The target is MraZ from Lentisphaerota, a bacterial transcriptional regulator, and the sequence used may cover only one domain. The binder is a helical miniprotein of 90 residues. All structures and rankings here come from computation, and none has been checked by experiment.

Target sequence: MLAFCGIDRCLLDANGRLKFSPRVLEDFARCGSEVVLHCLPEGAIAVYPEEFYRQMRSAEPNPAEKVSQSMLYRSSLRRFGAWSRSEKISAQGRITIPQEYREQAGLKNGAVVVVGVEVGVEIWDRERWMEEQRTGMEHAREKGEREMASDLMVQEQKN

Starting binder sequence: MTPEEKMVELLESYGGKAKTDKEAAKLMFEFADILQDAIKKLSPEKARNPIFNWRLKQLADDVFALFADNLLSKSIIKELAKELKDIIES

In silico complex, binder last:
């Protein structure tokens, strides 16, 4: 059974609080009570179980050598350092997203979606989520048309 | 072509700067296709490995962030290509 799946329509209140659905809360309960909020560069908030996050971060290559030699790695470290924060899901099943995190991720008060991504959830502004999905469907259609055209060209060459 | 070579070709084709959010999303869908094709050639054990998937996700986020900020220089693209190769071969 996959953890953290599905999509919930939720409301982000004026104080940056959001109540998770019972199923999402059940998934977090199996992973521990604390989470990490991370601003995704495309404009969303990832919410990871803290234990998973720590495990993944500790498995990365030795940073001392990379810090001195890699601009990519230094840029990545700054992005994580600036935009990752431990938080706790309240007894009422709520999480508070700090204001600067909401601003960085483009989250406005009101309609949001909470999307299960197997290792945690992502919180998206609802309108931006819908646009992302439309762009993805357009991409899939265009790719299918390219593949169909290519298949027809191969068939004609064989004739 | 190798996945890292496909990635270099893709990133260079965009000229280093997103003009709109939709252009940035299209780049990332094309990049996701490259990654999915590469993953299909791996053993199921590696394709399901959480460290492998985390590293790929972090690479994709780095690409997005650098593209959105107009920071995809030739040297950065070479670093990204090396990282993708390292992840796939790890």
């Amino acid at each position: 059974m996959l953890a953290f799946c599905g999509i919930d329509r939720c409301l982000l209140d004026a104080n940056g609080r959001l109540k998770f659905s019972p199923r999402v809360l059940e998934d977090f309960a199996r992973c521990g009570s604390e989470v990490v909020l991370h601003c995704l560069p495309e404009g969303a908030i990832a919410v990871y179980p803290e234990e998973f996050y720590r495990q993944m971060r500790s498995a990365e290559p030795n940073p001392a050598e990379k810090v001195s030699q890699s601009m990519l790695y230094r840029s990545s470290l700054r992005r994580f350092g600036a935009w990752s924060r431990s938080e706790k899901i309240s007894a009422q099943g709520r999480i508070t997203i700090p204001q600067e995190y909401r601003e960085q991720a483009g989250l406005k008060n009101g309609a949001v979606v909470v999307v299960g991504v197997e290792v945690g959830v992502e919180i998206w502004d609802r309108e931006r989520w819908m646009e992302e999905q439309r762009t993805g469907m357009e991409h899939a259609r265009e790719k299918g048309e390219r593949e169909m055209a290519s298949d027809l060209m191969v068939q004609e060459q064989k004739n | 072509m190798t996945p890292e070579e496909k990635m270099v070709e893709l990133l260079e084709s965009y000229g280093g700067k997103a003009k709109t959010d939709k252009e940035a999303a299209k780049l990332m869908f094309e990049f996701a296709d490259i990654l999915q094709d590469a993953i299909k050639k791996l053993s199921p054990e590696k394709a399901r490995n959480p460290i492998f998937n985390w590293r790929l996700k972090q690479l994709a986020d780095d690409v997005f962030a650098l593209f959105a900020d107009n920071l995809l220089s030739k040297s950065i693209i070479k670093e990204l290509a090396k990282e993708l190769k390292d992840i796939i071969e790890s």

The site is mostly helical. Binder helix 2 lies along a largely polar target helix running through E132, H139 and R146. Helix 4 meets the target's P41–E42 loop and a hydrophobic patch formed by Y48, F52, Y53, M56 and F80, while helix 5 reaches target S70, M71 and L72. Each step modifies the current lead, initially the starting design, and is compared with it. Substitutions always refer to the binder.

## Step 1

E30D shortens a glutamate that rests on target H139 and pairs with target R146, and I51V trims a side chain lying against target M56 and A59. Computed binding is essentially unchanged, and the lead stays. D30 loses the salt bridge and only grazes H139, while V51 keeps the isoleucine's partners. The R146 pairing therefore appears dispensable.

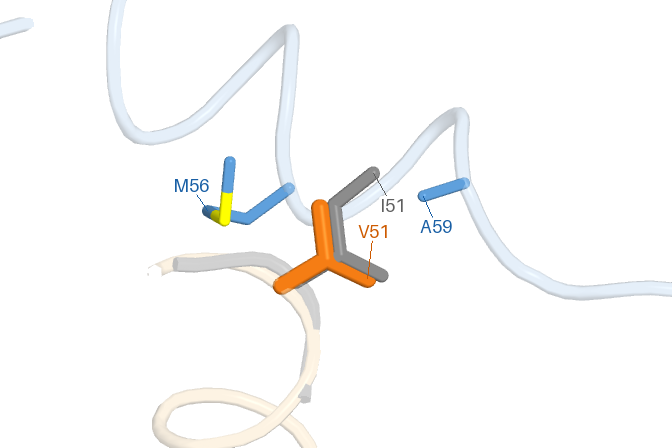
I51V beside target M56 and A59, with the old side chain in gray, the new one in orange and target residues in blue. Only one of the repeated predictions is pictured each time, with dashes for its possible hydrogen bonds; only those that persist from model to model count as bonds in the text.

## Step 2

R55S, D61Y, D62L and F64Q alter helix 4. Binder R55 brushes target P61, D61 and F64 lie by the target's P41–E42 loop, and D62 touches target L72 and pairs with target R79. The variant ranks far worse and is discarded. No reliable complex is predicted, so the cause cannot be located, although removing the acid that offsets R79 may contribute.

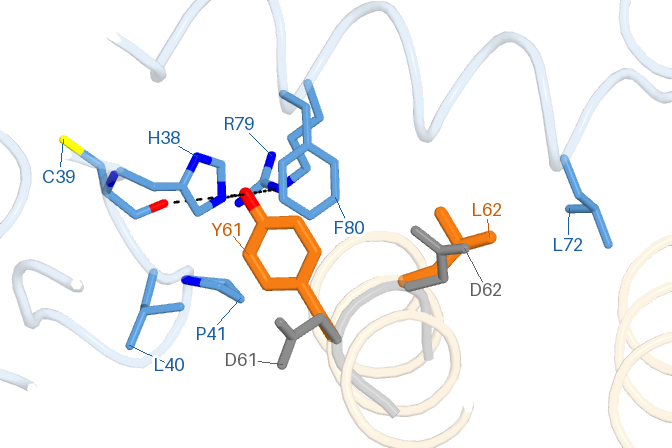
D61Y and D62L near target P41, L72, R79 and F80.

## Step 3

E30Y replaces the partner of target H139 and R146, and A65N enlarges a small residue against target P41. Computed binding falls sharply, leaving the lead in place. Y30 retains only H139. N65 now also touches target R79, while binder D62 loses its salt bridge to that arginine and binder E79 its hydrogen bond to the target L72 backbone. Since step 1 tolerates losing R146, crowding by N65 is a plausible cause.

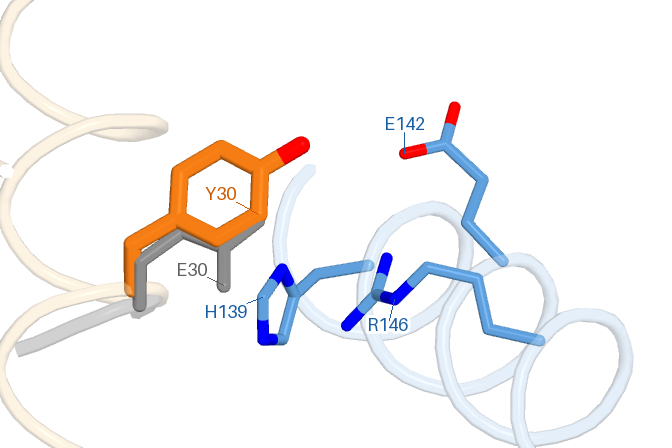
E30Y with target H139, E142 and R146.

## Step 4

F29H changes a ring spread over target E132, T135, G136 and H139, and Q58N shortens a side chain touching target F80. This pair underperforms badly in silico and is dropped. H29 hydrogen-bonds to T135 but gives up E132, and N58 still reaches F80. A polar ring probably covers the surface around the glycine less well, though Q58N may share responsibility.

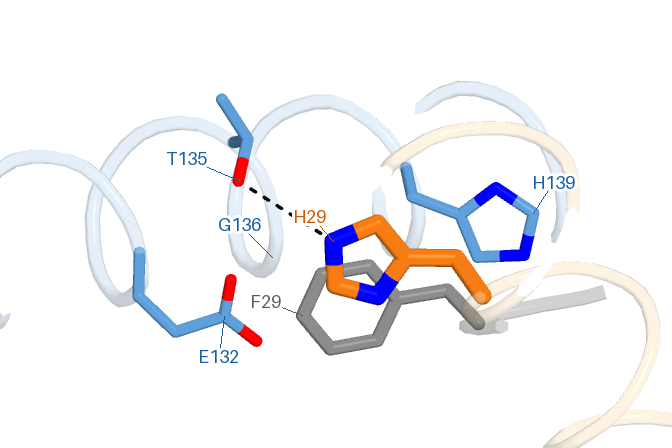
F29H against target E132, T135, G136 and H139.

## Step 5

E79W and L80A modify helix 5, where both original residues touch target L72 and the glutamate hydrogen-bonds to target S70 and the L72 backbone. The ranking barely moves, so the lead is retained. W79 lies against target Q69 and S70, and A80 scarcely reaches L72. Binder I76 picks up L72, and binder D62 and L66 gain target S76 and S75, respectively. This new packing may offset the lost hydrogen bonds.

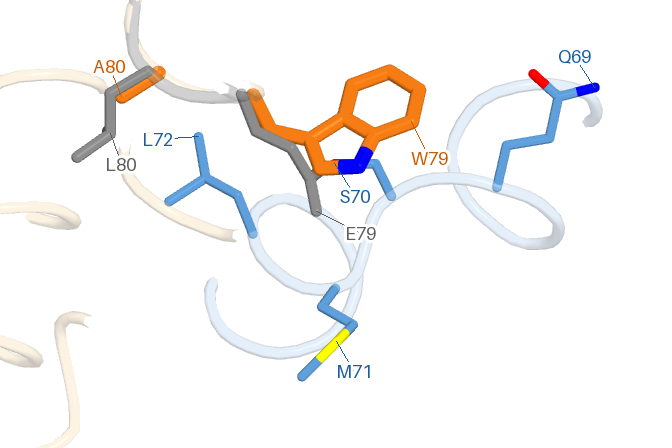
E79W and L80A beside target Q69, S70, M71 and L72.

## Step 6

P50A replaces a proline that skims target M56, and F64L replaces a ring lying on target P41 and E42. Computed binding holds level, and neither is adopted. Both new residues keep the same partners, although binder A65 slips off P41. An aliphatic side chain seems sufficient at position 64.

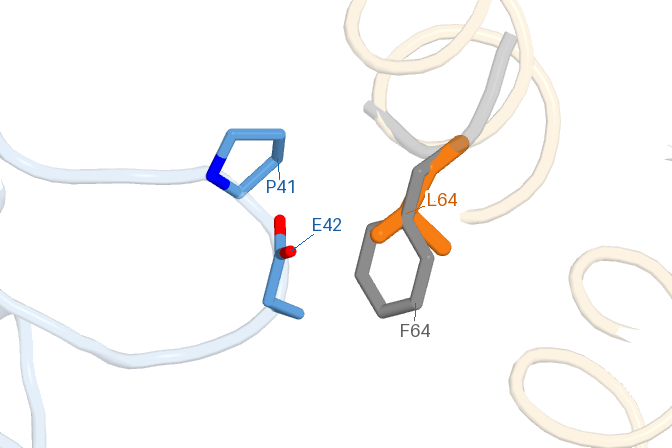
F64L next to target P41 and E42.

## Step 7

A25Q enlarges an alanine touching target T135, and W54S removes an indole set among target Y48, F52, Y53, M56 and F80. The result ranks far below the current lead and is rejected. The model finds no convincing binding mode. Serine cannot fill the space of a tryptophan, which makes W54S the likelier cause, but A25Q is not tested separately.

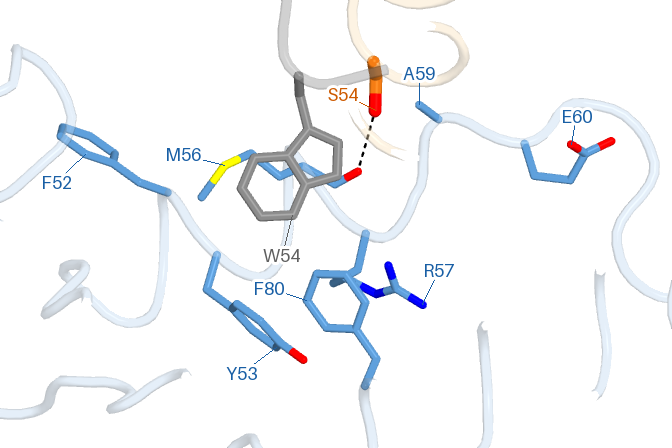
W54S facing target F52, Y53, M56 and F80.

## Step 8

P50K puts a charge where proline lightly touches target M56, and W54Q puts an amide into the target's hydrophobic patch in place of the indole. Computed binding drops steeply, and the lead is unchanged. The placement of the binder is again uncertain. Together with step 7, this suggests that the patch needs a large nonpolar side chain.

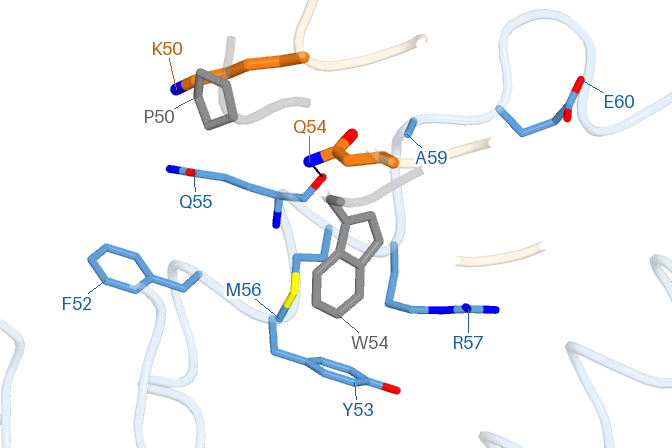
W54Q and P50K near target F52, Y53, M56 and A59.

## Step 9

F29T removes the ring covering target G136 and its neighbours. D61M neutralizes an aspartate that touches target P41 and sits near the like charge of target E42. The variant ranks much worse and is set aside, with no dependable pose to inspect. Any relief from repulsion is evidently not enough, and the result fits step 4 in pointing to a need for binder F29.

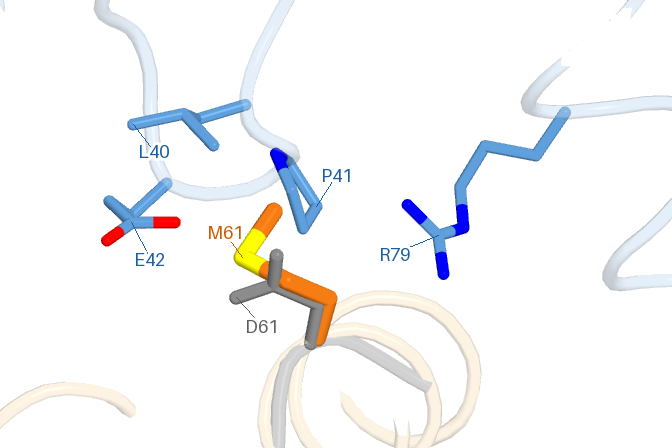
D61M, with the variant overlaid on the earlier design's pose, near target L40, P41, E42 and R79.

## Step 10

K57I replaces a lysine at the fringe of target L40, E42 and E122, and L80M changes a residue resting on target L72. Computed binding goes down, so the lead stands. I57 only skims target Y48, V117 and V119, while M80 keeps L72. The contacts offer no clear explanation, though a lysine may suit the nearby acids better than an isoleucine.

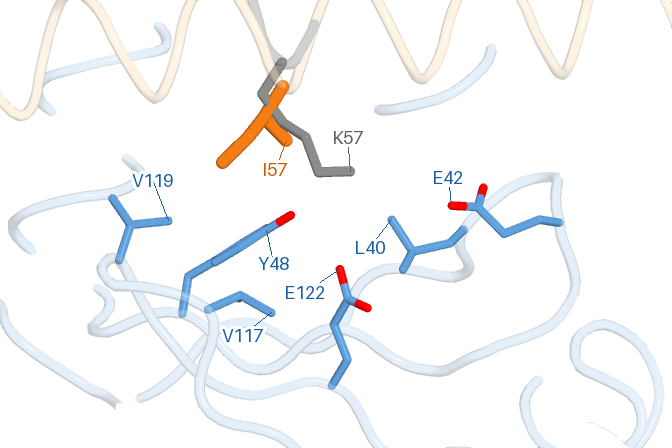
K57I among target L40, E42, Y48, V119 and E122.

## Step 11

S75Q, I76M, L80M and I88L all fall in helix 5. Binder I76 touches target M71 and L80 touches target L72, whereas binder S75 and I88 have no persistent partner. The variant outperforms the current lead in silico and replaces it. Q75 and binder E79 now touch M71, M76 spans M71 and L72, and M80 remains on L72, while L88 stays out of contact. Longer, flexible side chains probably wrap this hydrophobic pair more fully. No single substitution can be credited, and L80M also appears in the weaker variant of step 10.

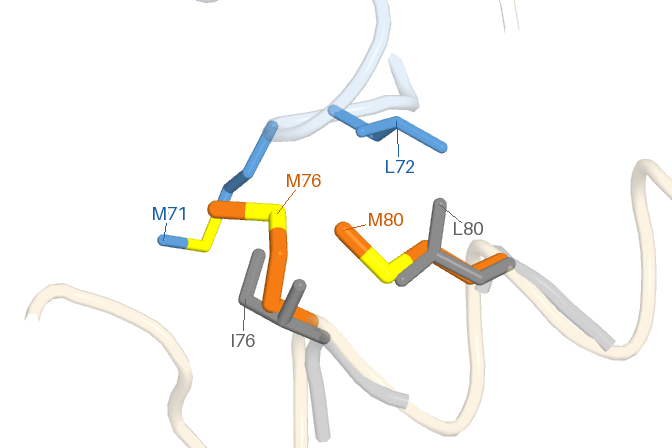
I76M and L80M against target M71 and L72.

## Step 12

D61E, F64I and A65E change residues lying on target P41, and E79F removes hydrogen bonds to target S70 and the M71 and L72 backbone. A large fall in computed binding follows, and none is kept. With no trustworthy pose, the cause is unresolved. Step 3 also enlarges binder A65, so limited room there is one possibility.

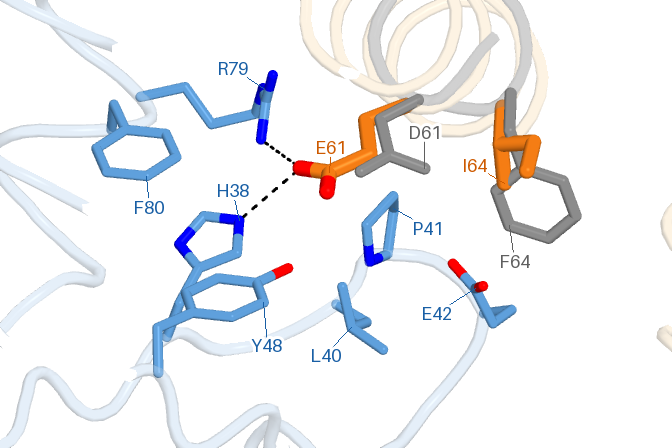
D61E and F64I near target H38, P41, E42 and R79.

## Step 13

D21R and K26R place arginines in helix 2, where D21 has no lasting target contact and K26 only grazes target E142. Computed binding goes up, and this becomes the current lead. R21 hydrogen-bonds to the backbone of target E42, despite lying near target R128, and R26 forms salt bridges with target E138 and E142. Arginine's reach and charge plausibly suit this acid-rich surface, although the contributions are not separated.

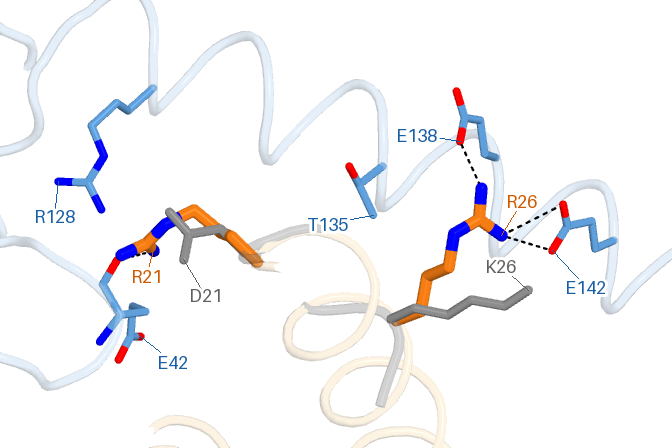
D21R and K26R with target E42, R128, E138 and E142.

## Step 14

I51V again trims the contact with target M56 and A59, this time alongside E83Y, which replaces a glutamate paired with target K66 but close to target E60. The variant ranks about level with the lead and is not carried forward. V51 keeps its partners, Y83 packs and hydrogen-bonds with E60, and binder R55 gains a salt bridge to E60. These gains may simply balance the loss of K66.

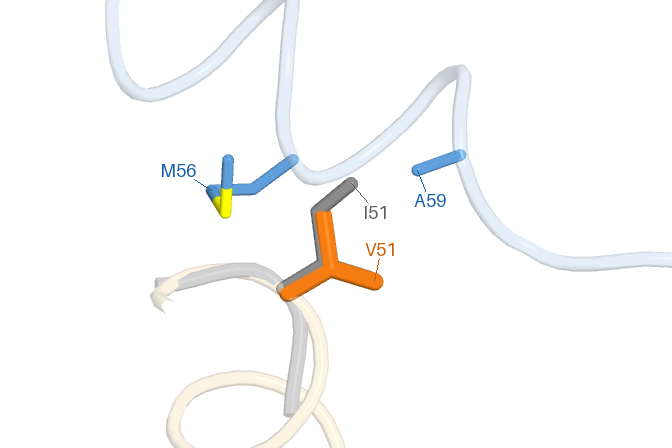
I51V against target M56 and A59.

## Step 15

Q58F puts a ring where glutamine touches target F80, and D61E lengthens the acid beside target P41 and E42. The pair ranks better and forms the new lead. F58 fits against target Y53, M56, R57 and F80, while binder W54 trades F80 for target V119. E61 hydrogen-bonds to target H38, pairs with target R79 and no longer sits close to E42. Binder K57 also gains a hydrogen bond to target Y48.

Fuller hydrophobic packing and a better placed charge probably both help. D61E is also present in step 12, so that loss likely stems from the accompanying substitutions.

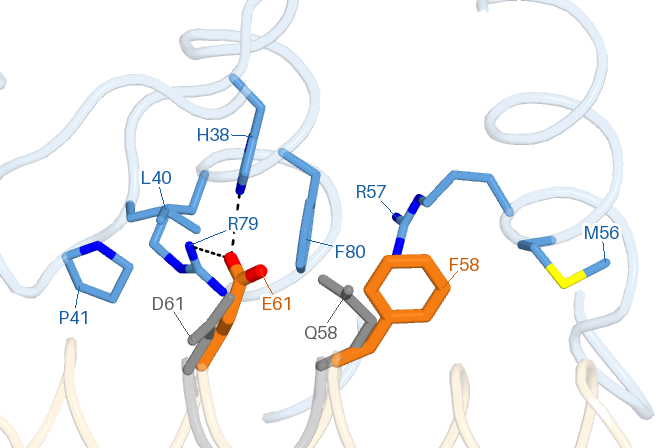
D61E and Q58F among target H38, P41, M56, R57, R79 and F80.

## Step 16

P50L enlarges the proline at the edge of target M56, and E61Y replaces the acid that engages target H38 and R79. Computed binding declines markedly, and the lead is kept. Y61 preserves the H38 hydrogen bond and packs broadly but cannot form the salt bridge, and L50 has no stable partner. Binder W54 loses target Y48 and Y53, and binder I51 loses target A59. Either substitution could be unseating helix 4.

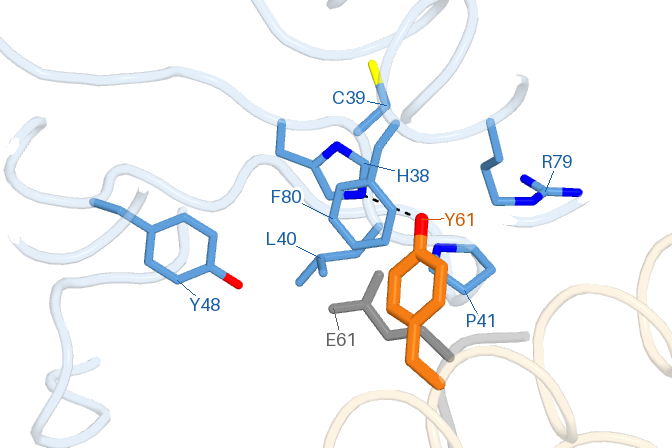
E61Y near target H38, L40, P41, R79 and F80.

## Step 17

D33W replaces an aspartate that hydrogen-bonds to target H139 and pairs with target K143, and K57Y replaces the lysine bonded to target Y48. In silico the variant underperforms by a wide margin, and it is dropped. W33 touches the same residues without the polar interactions. Y57 hydrogen-bonds to Y48 and target E122 and touches target V119. Those additions apparently cannot make up for removing the charges, though either substitution could dominate.

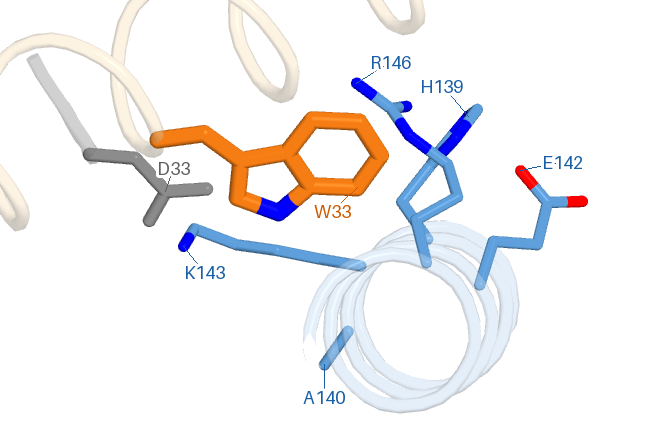
D33W beside target H139, K143 and R146.

## Step 18

D62A removes an acid that touches target L72, hydrogen-bonds to target S76 and pairs with target R79. L66Q changes a leucine in slight contact with target L72 and S75. The design ranks worse, and the lead stays. A62 hardly reaches its former partners, Q66 hydrogen-bonds to S75, and binder F58 loses target M56. As in step 2, removing the carboxylate beside R79 is a likely cost.

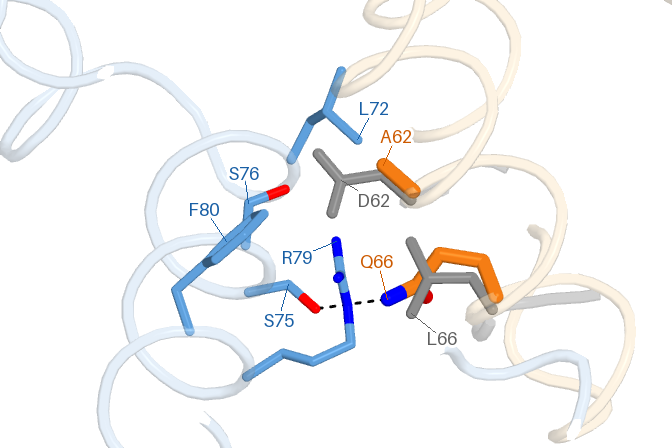
D62A and L66Q near target L72, S75, S76 and R79.

## The final design

The best design is the lead from step 15, which ranks far better than the start and has a confidently predicted interface. It carries D21R, K26R, Q58F, D61E, S75Q, I76M, L80M and I88L.

Final binder sequence: MTPEEKMVELLESYGGKAKTRKEAARLMFEFADILQDAIKKLSPEKARNPIFNWRLKFLAEDVFALFADNLLSKQMIKEMAKELKDILES

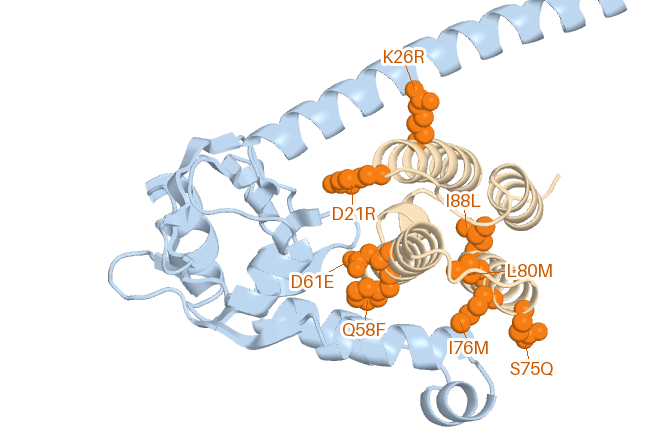
The final complex, with the target in pale blue, the binder in pale orange and side chains that differ from the start as orange spheres.

## What the target wants

The predictions favor aromatic anchors with matched charges around them, although every inference rests on combined substitutions. Binder W54 and F58 fill the hydrophobic patch around target Y53 and M56, and binder F29 covers target G136. Acids are preferred at binder positions 61 and 62, facing target R79, with glutamate at 61 also reaching target H38. Binder D33 complements target H139 and K143, and binder K57 bonds to target Y48. Arginines at binder positions 21 and 26 suit the target's E42 backbone and E138, while Q75, M76 and M80 in the binder enclose target M71 and L72.

Binder positions 51, 79 and 83 tolerate some change, as do aspartate at 30 and leucine at 64. The predictions argue against smaller or polar residues at 29 and 54, against uncharged replacements at 33, 57, 61 and 62, and, more tentatively, against added bulk at 50 and 65.